The target is 2'-deoxynucleoside 5'-phosphate N-hydrolase 1.

Target sequence: MIKSDNNKPKIMVCGSIGYGDINIIIQMQQFLRENGFNIIDQLSENNNYSKVEDFREEFELSHKIASHDLSIIEKSDIIVVVYTSPSSGIGIEMYKAHEMNKLVILFAISNIKSPWLIYLSDVIVSSKENLLSELKLRI

Starting binder, a 75-residue minibinder: SSKEESIALKRRLMDALEQMLENLAARRREAAADYAAGKISEEEYEAKMEELDAKEEVANSFYNHLLSELFEDLQ

Structure prediction before any mutation:
């Protein structure tokens, strides 16, 4: 059923960006917003975790990060994953999205080096044009 | 095409930068272990970390530049 107001599907953009910074996720969010899509802003808090080498002493931070990301996945209809390299965190998020029957779209910037990414993705795209086409089919 | 060749080159450069960044991370862990074991002084540790921070900043900057270019290229 198509609704005429703010009932557009809610899209979360998350990333497995390797050594890249958060800016590529922000750029994807901005690109999708400019194309009229409803983006949940998971980055509303300033979360720079890039310098943490070992989370064993970071219980509160670890719980905050995981709980926040899981709660946004629950609120979302579509998960767009910006991918450059594998990580255990993105695999877990994709598994939870898959388990919750969310639509998982993998935007592969780099070569896909893990079979889990194939298994957990409903759609895999490698261009912004194809990403838009896939999203338009599901709105 | 020339665009496809450019994309492939950028992906190879990003792979090389990832390998460099992994090496720098390993050197960072080694320095931390050496310091904890008393093999290097606090001053030596801080100097090593400052050097590694500088190298990581340059490598990350180039990696992120390539990433941004690829995002534009993947129209």
């Amino acid at each position: 059923m198509i609704k005429s107001d703010n009932n557009k599907p809610k899209i979360m953009v998350c990333g497995s960006i390797g050594y890249g910074d958060i800016n590529i996720i922000i750029q994807m969010q901005q690109f999708l917003r400019e194309n009229g899509f409803n983006i949940i802003d998971q980055l509303s808090e300033n979360n720079n975790y890039s310098k943490v080498e070992d989370f064993r002493e970071e219980f509160e931070l670890s719980h905050k990060i995981a709980s926040h990301d899981l709660s946004i996945i629950e609120k979302s209809d579509i998960i767009v994953v910006v991918y450059t390299s594998p990580s255990s965190g993105i695999g877990i998020e994709m598994y939870k999205a898959h388990e919750m029957n969310k639509l998982v779209i993998l935007f592969a910037i780099s070569n896909i080096k893990s079979p889990w990414l194939i298994y957990l993705s409903d759609v895999i795209v490698s261009s912004k044009e194809n990403l838009l086409s896939e999203l338009k089919l599901r709105i | 095409s020339s665009k496809e060749e450019s994309i492939a080159l950028k992906r190879r450069l990003m792979d090389a930068l990832e390998q460099m960044l992994e090496n720098l991370a390993a050197r960072r862990r080694e320095a931390a272990a050496d310091y904890a074991a008393g093999k290097i002084s606090e001053e030596e540790y801080e100097a090593k970390m400052e050097e590694l921070d500088a190298k990581e900043e340059v490598a990350n900057s180039f990696y992120n530049h390539l990433l941004s270019e690829l995002f534009e290229d993947l129209q």

Nothing here is measured in a lab: every structure and every change in binding is a model's prediction.

Does M14F/D15E reduce binding to the target? Both positions lie in the binder's first helix, where M14 grazes target S110 and D15 forms a salt bridge with target K113.

Prediction: yes, sharply. The model cannot place the variant with confidence, so the starting design remains the current lead. Glutamate keeps the charge but adds length, and phenylalanine is bulkier and stiffer than methionine. Either could spoil the fit.

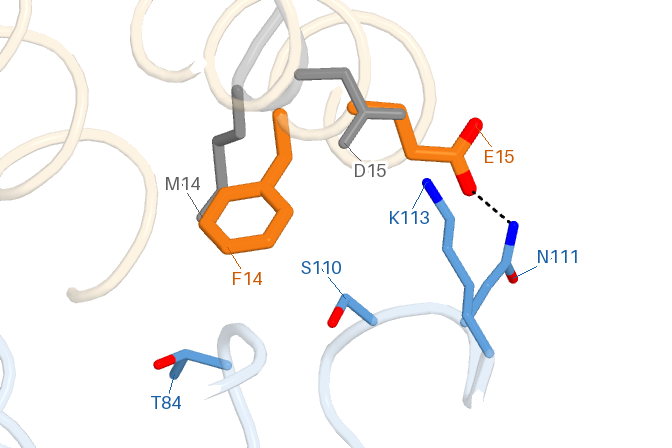
M14F/D15E near target S110, N111 and K113, with old side chains in gray, new ones in orange and target residues in blue. Here and below, any dashes link polar atoms that lie close in one sampled model; only those that persist from model to model count as bonds in the text.

What's the binding verdict on R11Q/Y63T/E72Q? Binder R11 hydrogen-bonds to the backbone of target I109. In the second helix, Y63 rests against target Y19 and G20 and hydrogen-bonds to T84, while E72 brushes target K128.

Prediction: unfavorable, with much weaker binding and no reliable pose. Glutamine and threonine may be too short to reach the partners of R11 and Y63.

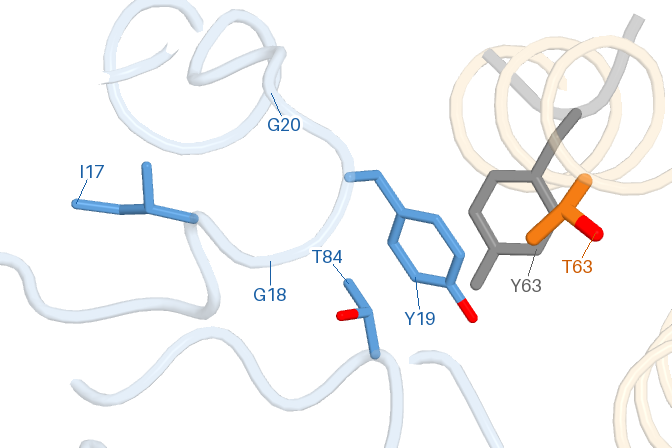
Y63T beside target Y19, G20 and T84.

How does R28Y/L74S affect affinity? R28, in the first helix, forms a salt bridge with target E53. L74, in the binder's tail, lies against target F107 and I109 and makes a backbone hydrogen bond with K128.

Prediction: affinity falls steeply, and the binder's placement becomes uncertain. Losing a charge pair and a hydrophobic side chain together is a plausible cause.

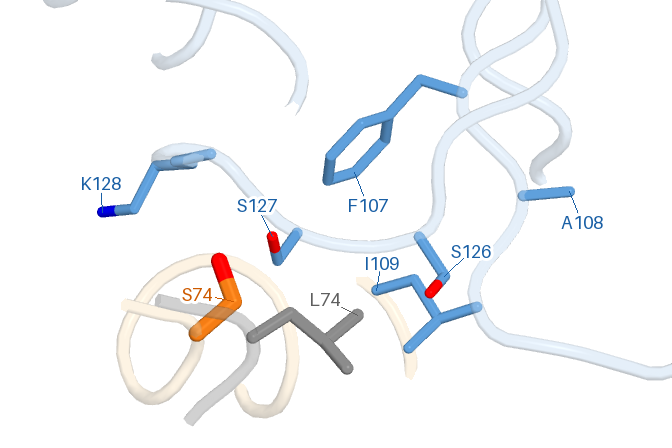
L74S with target F107, I109 and K128.

Does L21V/E22L/R29M weaken binding? In the first helix, L21 and E22 both lean on target Y19, and R29 only just reaches target E53.

Prediction: yes, greatly, and no convincing complex emerges. Valine is shorter than leucine and less comfortable in a helix, while the other substitutions remove charges. The old contacts do not single out a cause.

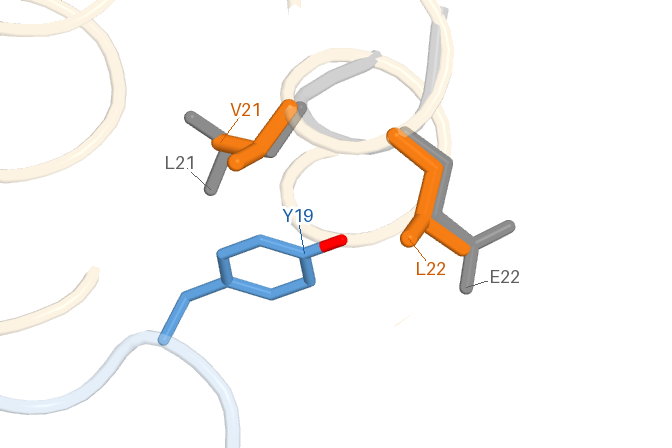
L21V/E22L beside target Y19, overlaid on the lead's pose.

What's the verdict on L67I/L74Q? L67, in the second helix, nestles against target I24 and I109, next to the spot where L74 covers target F107 and I109.

Prediction: unfavorable. Binding is far weaker and the pose is unresolved. Glutamine brings a polar amide to a greasy surface, and isoleucine branches closer to the backbone than leucine, so both may disturb the packing.

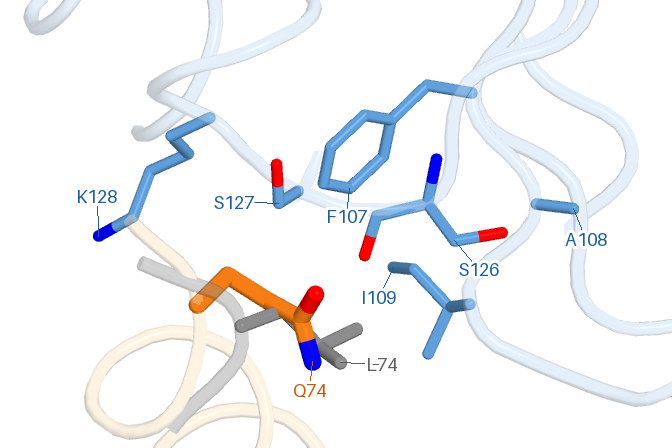
L74Q with target F107, I109 and K128, overlaid on the lead's pose.

What does L67F/L74F do to affinity? The same two leucines, which share target I109, now become aromatic.

Prediction: affinity drops heavily, with no dependable placement. Both side chains stay hydrophobic, which suggests that size and shape also matter on this patch.

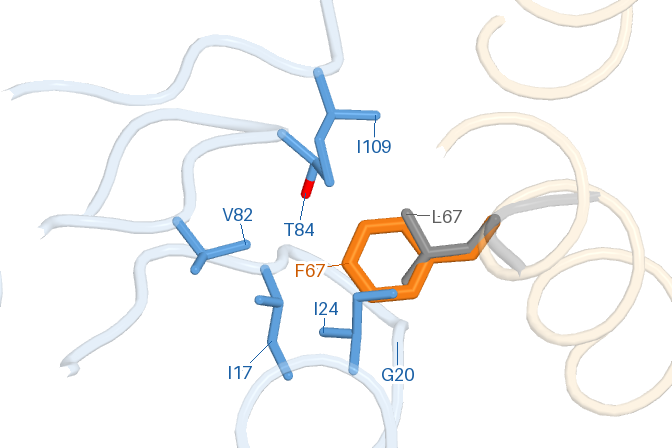
L67F among target I24, T84 and I109, overlaid on the lead's pose.

Does R11I/R29Y/Q75S reduce binding? R11 bonds to the backbone of target I109, and R29 skims target E53. The binder's terminal Q75 makes a backbone-to-backbone hydrogen bond with target E129.

Prediction: yes, by a wide margin, and the model settles on no clear pose. Serine could still make the backbone bond, but isoleucine's side chain cannot donate a hydrogen bond, making R11I a reasonable suspect.

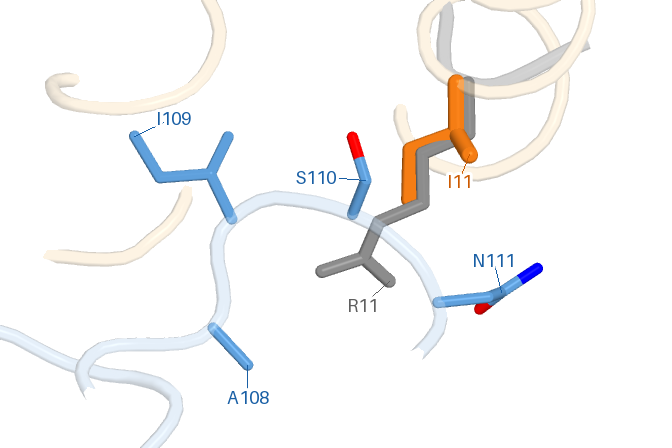
R11I beside target A108 through N111, overlaid on the lead's pose.

What's the binding verdict on L21F/Y63R? Binder L21 and Y63 touch target Y19 from different helices, and Y63 also contacts target G20 and T84.

Prediction: favorable, with stronger binding, and this variant becomes the current lead. R63 forms a salt bridge with target D21 and a hydrogen bond with S85, while F21 has no lasting contact. Binder R11 adds contacts with target A108 and N111, and D15 also bonds to N111. Meanwhile, binder E18 and E22 leave target Y19, and N64 loses its bond to the target D21 backbone. The new charge pair is the likeliest benefit, though neither substitution is tested alone.

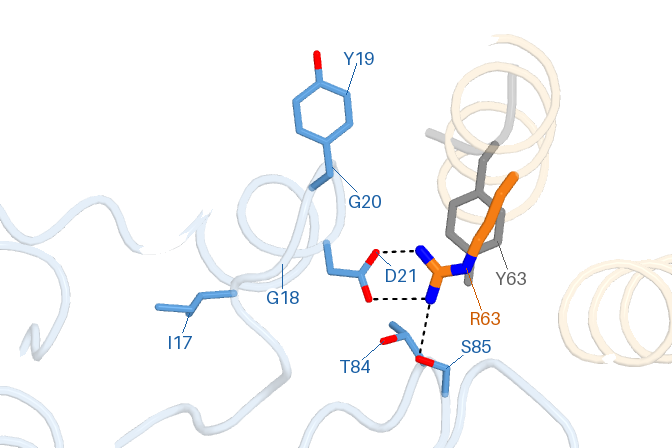
Y63R with target Y19, D21, T84 and S85.

How does F21L/H65F/F71E change affinity? Binder F21 and H65 have no persistent target contacts. F71, late in the second helix, sits among target I24, Q27, M28, F107 and K128, with a backbone hydrogen bond to K128.

Prediction: affinity decreases drastically, and the pose is in doubt. L21 is tolerated in the starting design, so suspicion falls mainly on F71E, which puts a charge into a largely hydrophobic pocket.

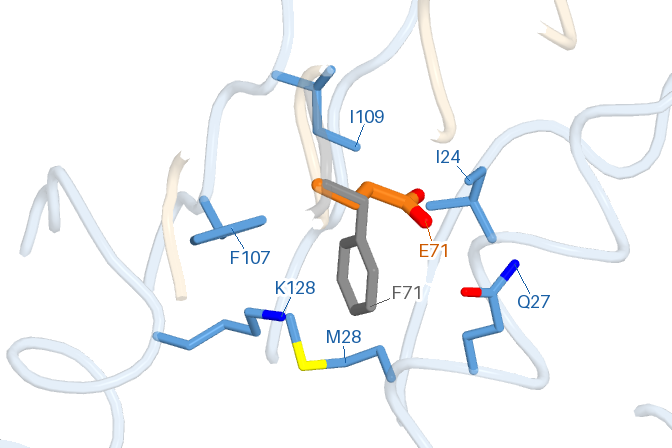
F71E among target I24, M28, F107 and K128, overlaid on the lead's pose.

Does R11E/E18D/E72M weaken binding? In the current lead, R11 bonds to the backbone of target A108 and I109 and lies along S110 and N111. Binder E18 touches target P86, and E72 grazes target K128.

Prediction: yes, severely, leaving no trustworthy complex. Backbone carbonyls suit a hydrogen-bond donor such as arginine, and glutamate would probably repel them.

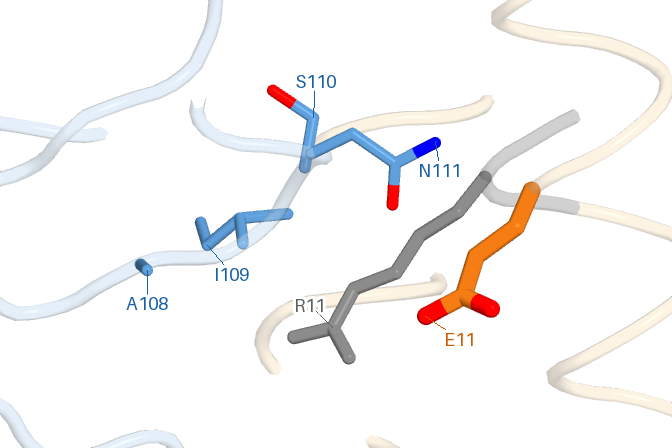
R11E beside target A108 through N111.

What's the verdict on R11Y/M14L? R11 holds the target stretch from A108 to N111, while M14, a helical turn away, lightly touches target T84 and S110.

Prediction: unfavorable, with far weaker binding and an uncertain placement. Tyrosine can donate a hydrogen bond, but its rigid ring probably cannot reproduce arginine's geometry. M14L may also contribute.

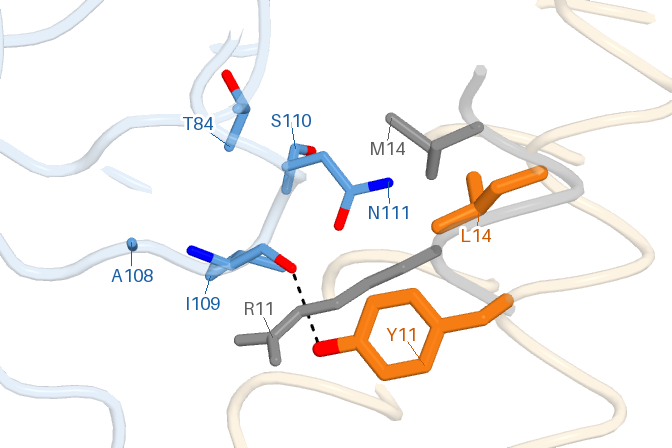
R11Y/M14L with target T84 and A108 through N111.

What effect does E18H/N64L/L70R have on affinity? E18 meets target P86. In the second helix, N64 skims target Y19, G20 and D21, and L70 rests on target I109.

Prediction: affinity decreases greatly, and the model finds no firm pose. A charged arginine against hydrophobic I109 is one likely problem, though the other substitutions could share the blame.

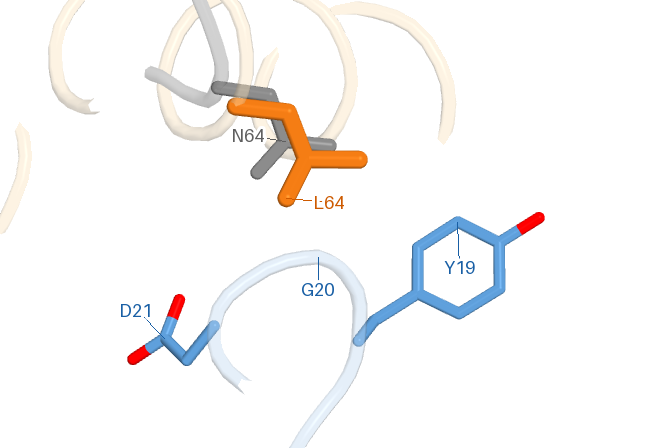
N64L near target Y19, G20 and D21, overlaid on the lead's pose.

Does N64G/F71S/Q75S reduce binding? N64 has only a glancing contact with the target loop around G20, F71 fills the pocket by target M28 and F107, and Q75 bonds through its backbone to target E129.

Prediction: yes, dramatically, with no credible placement. Serine would leave most of the pocket empty, and glycine may loosen the second helix.

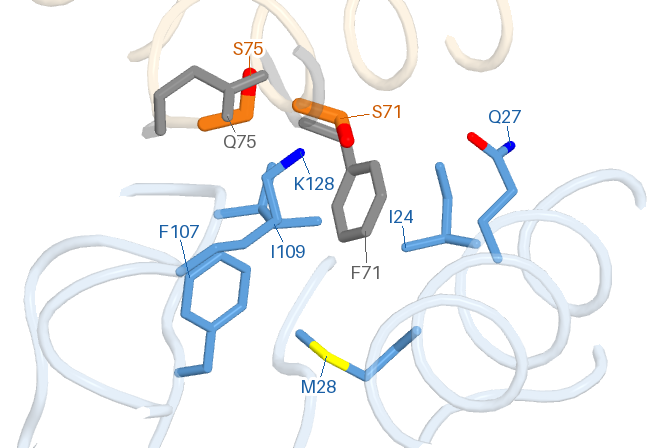
F71S/Q75S with target I24, M28, F107 and K128, overlaid on the lead's pose.

What's the binding verdict on R11L/R12Y? R11 bonds to the target backbone at A108 and I109, while its neighbor R12 just brushes target N111.

Prediction: unfavorable. Binding is much weaker and the complex is poorly defined. Leucine cannot supply those hydrogen bonds, which again points to a need for arginine, although R11 is never changed alone.

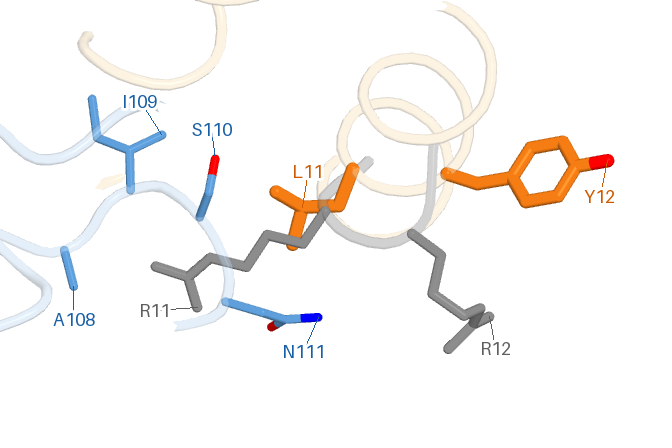
R11L/R12Y beside target A108 through N111.

How does A25Q/R63Y/Q75N affect affinity? A25, in the first helix, has no regular target contact. R63 engages target D21 and S85, and Q75 makes its backbone bond with target E129.

Prediction: affinity falls a long way, and the pose becomes unreliable. Restoring tyrosine removes the salt bridge, but the starting design manages with Y63, so that alone seems insufficient. Tyrosine may fit less well alongside binder F21, or the other substitutions may matter.

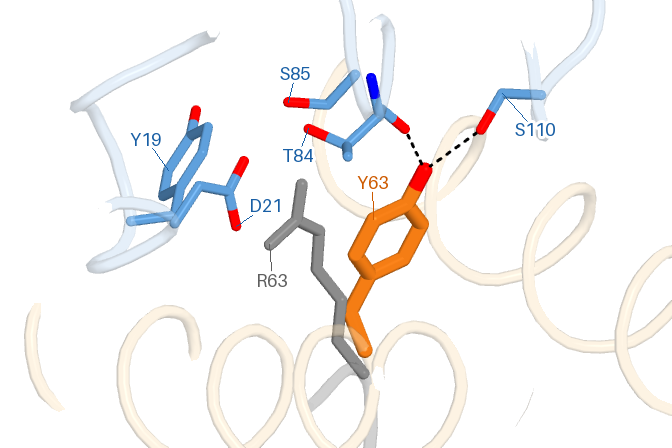
R63Y with target Y19, D21, T84 and S85.

Does N64V/L70F weaken binding? N64 sits at the edge of target Y19, G20 and D21, and L70 lies against target I109.

Prediction: yes, it reduces binding, and the current lead stays. V64 settles against target G20, and F70 keeps the I109 contact. Binder E18 gains a salt bridge with target K113, while binder N60 and S68 gain hydrogen bonds to the target Y19 backbone and Q27, respectively. However, R11 loses target A108, S110 and N111. The substitutions may shift the binder, costing more at R11 than is gained elsewhere.

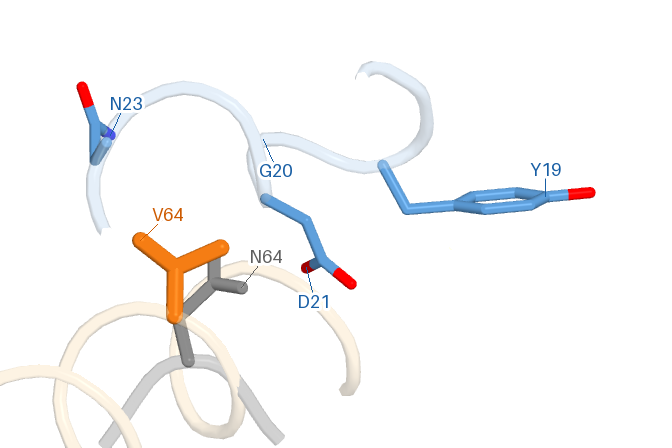
N64V near target Y19, G20 and D21.

What's the verdict on E56K/Q75N? E56, in the second helix, makes no sustained target contact, and Q75 pairs its backbone with that of target E129.

Prediction: favorable, with stronger binding, making this the current lead. N75 keeps the backbone bond and K56 gains no stable partner, so the contacts do not explain the improvement. It does suggest that Q75N is not the main liability in A25Q/R63Y/Q75N.

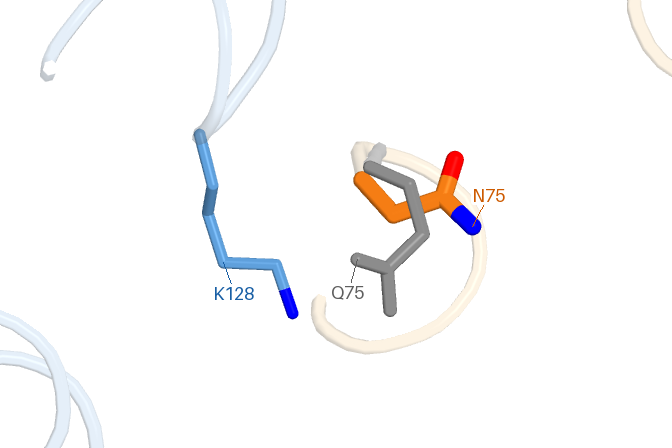
Q75N beside target K128.

What does E18Y/F21L/N60I do to affinity? E18 touches target P86, while F21 in the first helix and N60 in the second have no consistent target contacts.

Prediction: affinity increases, and the variant becomes the current lead. Y18 lies against target Y19, S85 and P86. I60 and the restored L21 also press on target Y19, with L21 adding a backbone hydrogen bond. Binder E22 now hydrogen-bonds to target Y19, and R63 to the backbone of target T84. Enclosing the target's tyrosine from both helices probably helps, though no single substitution can take the credit.

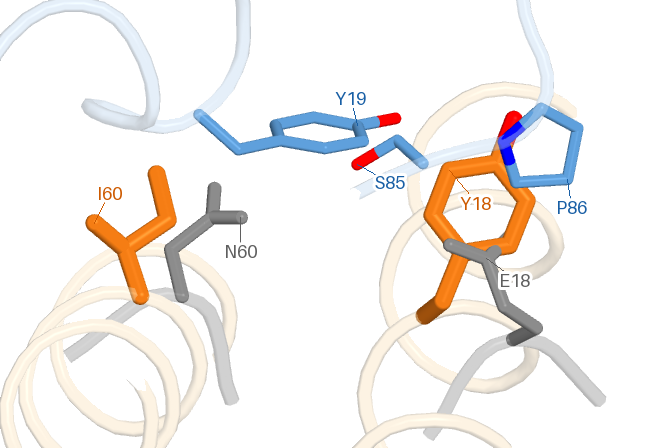
E18Y/N60I with target Y19, S85 and P86.

This variant is the best overall. It carries E18Y/E56K/N60I/Y63R/Q75N, has a confidently modelled interface, and is predicted to bind far better than the starting design.

Final binder: SSKEESIALKRRLMDALYQMLENLAARRREAAADYAAGKISEEEYEAKMEELDAKKEVAISFRNHLLSELFEDLN

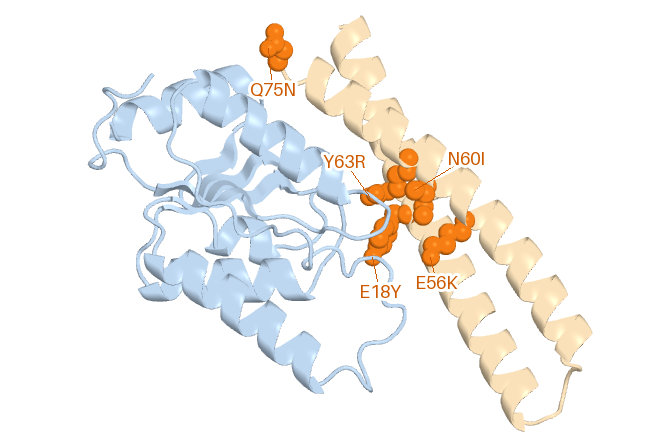
The final complex, with the target in pale blue, the binder in pale orange and side chains that differ from the start as orange spheres.

The predictions favor a binder that surrounds target Y19 with aromatic and aliphatic side chains: Y18, L21 and I60, supported by K56 and a hydrogen bond from E22. They also favor long hydrogen-bond donors, with R11 reaching the target backbone at A108 and I109, and R63 reaching target D21, T84 and S85. Binder D15 and R28 supply opposite charges for target K113 and E53.

On the hydrophobic surface formed by target I24, M28, F107 and I109, the predictions favor leucines at binder positions 67, 70 and 74 and phenylalanine at 71. The tail bonds to target K128 and E129 through its backbone, with glutamine or asparagine workable at 75.

Because substitutions always come in groups, these preferences are inferences. The modelled results argue against replacing R11, putting polar or charged side chains on the hydrophobic patch, or swapping its leucines for bulkier rings.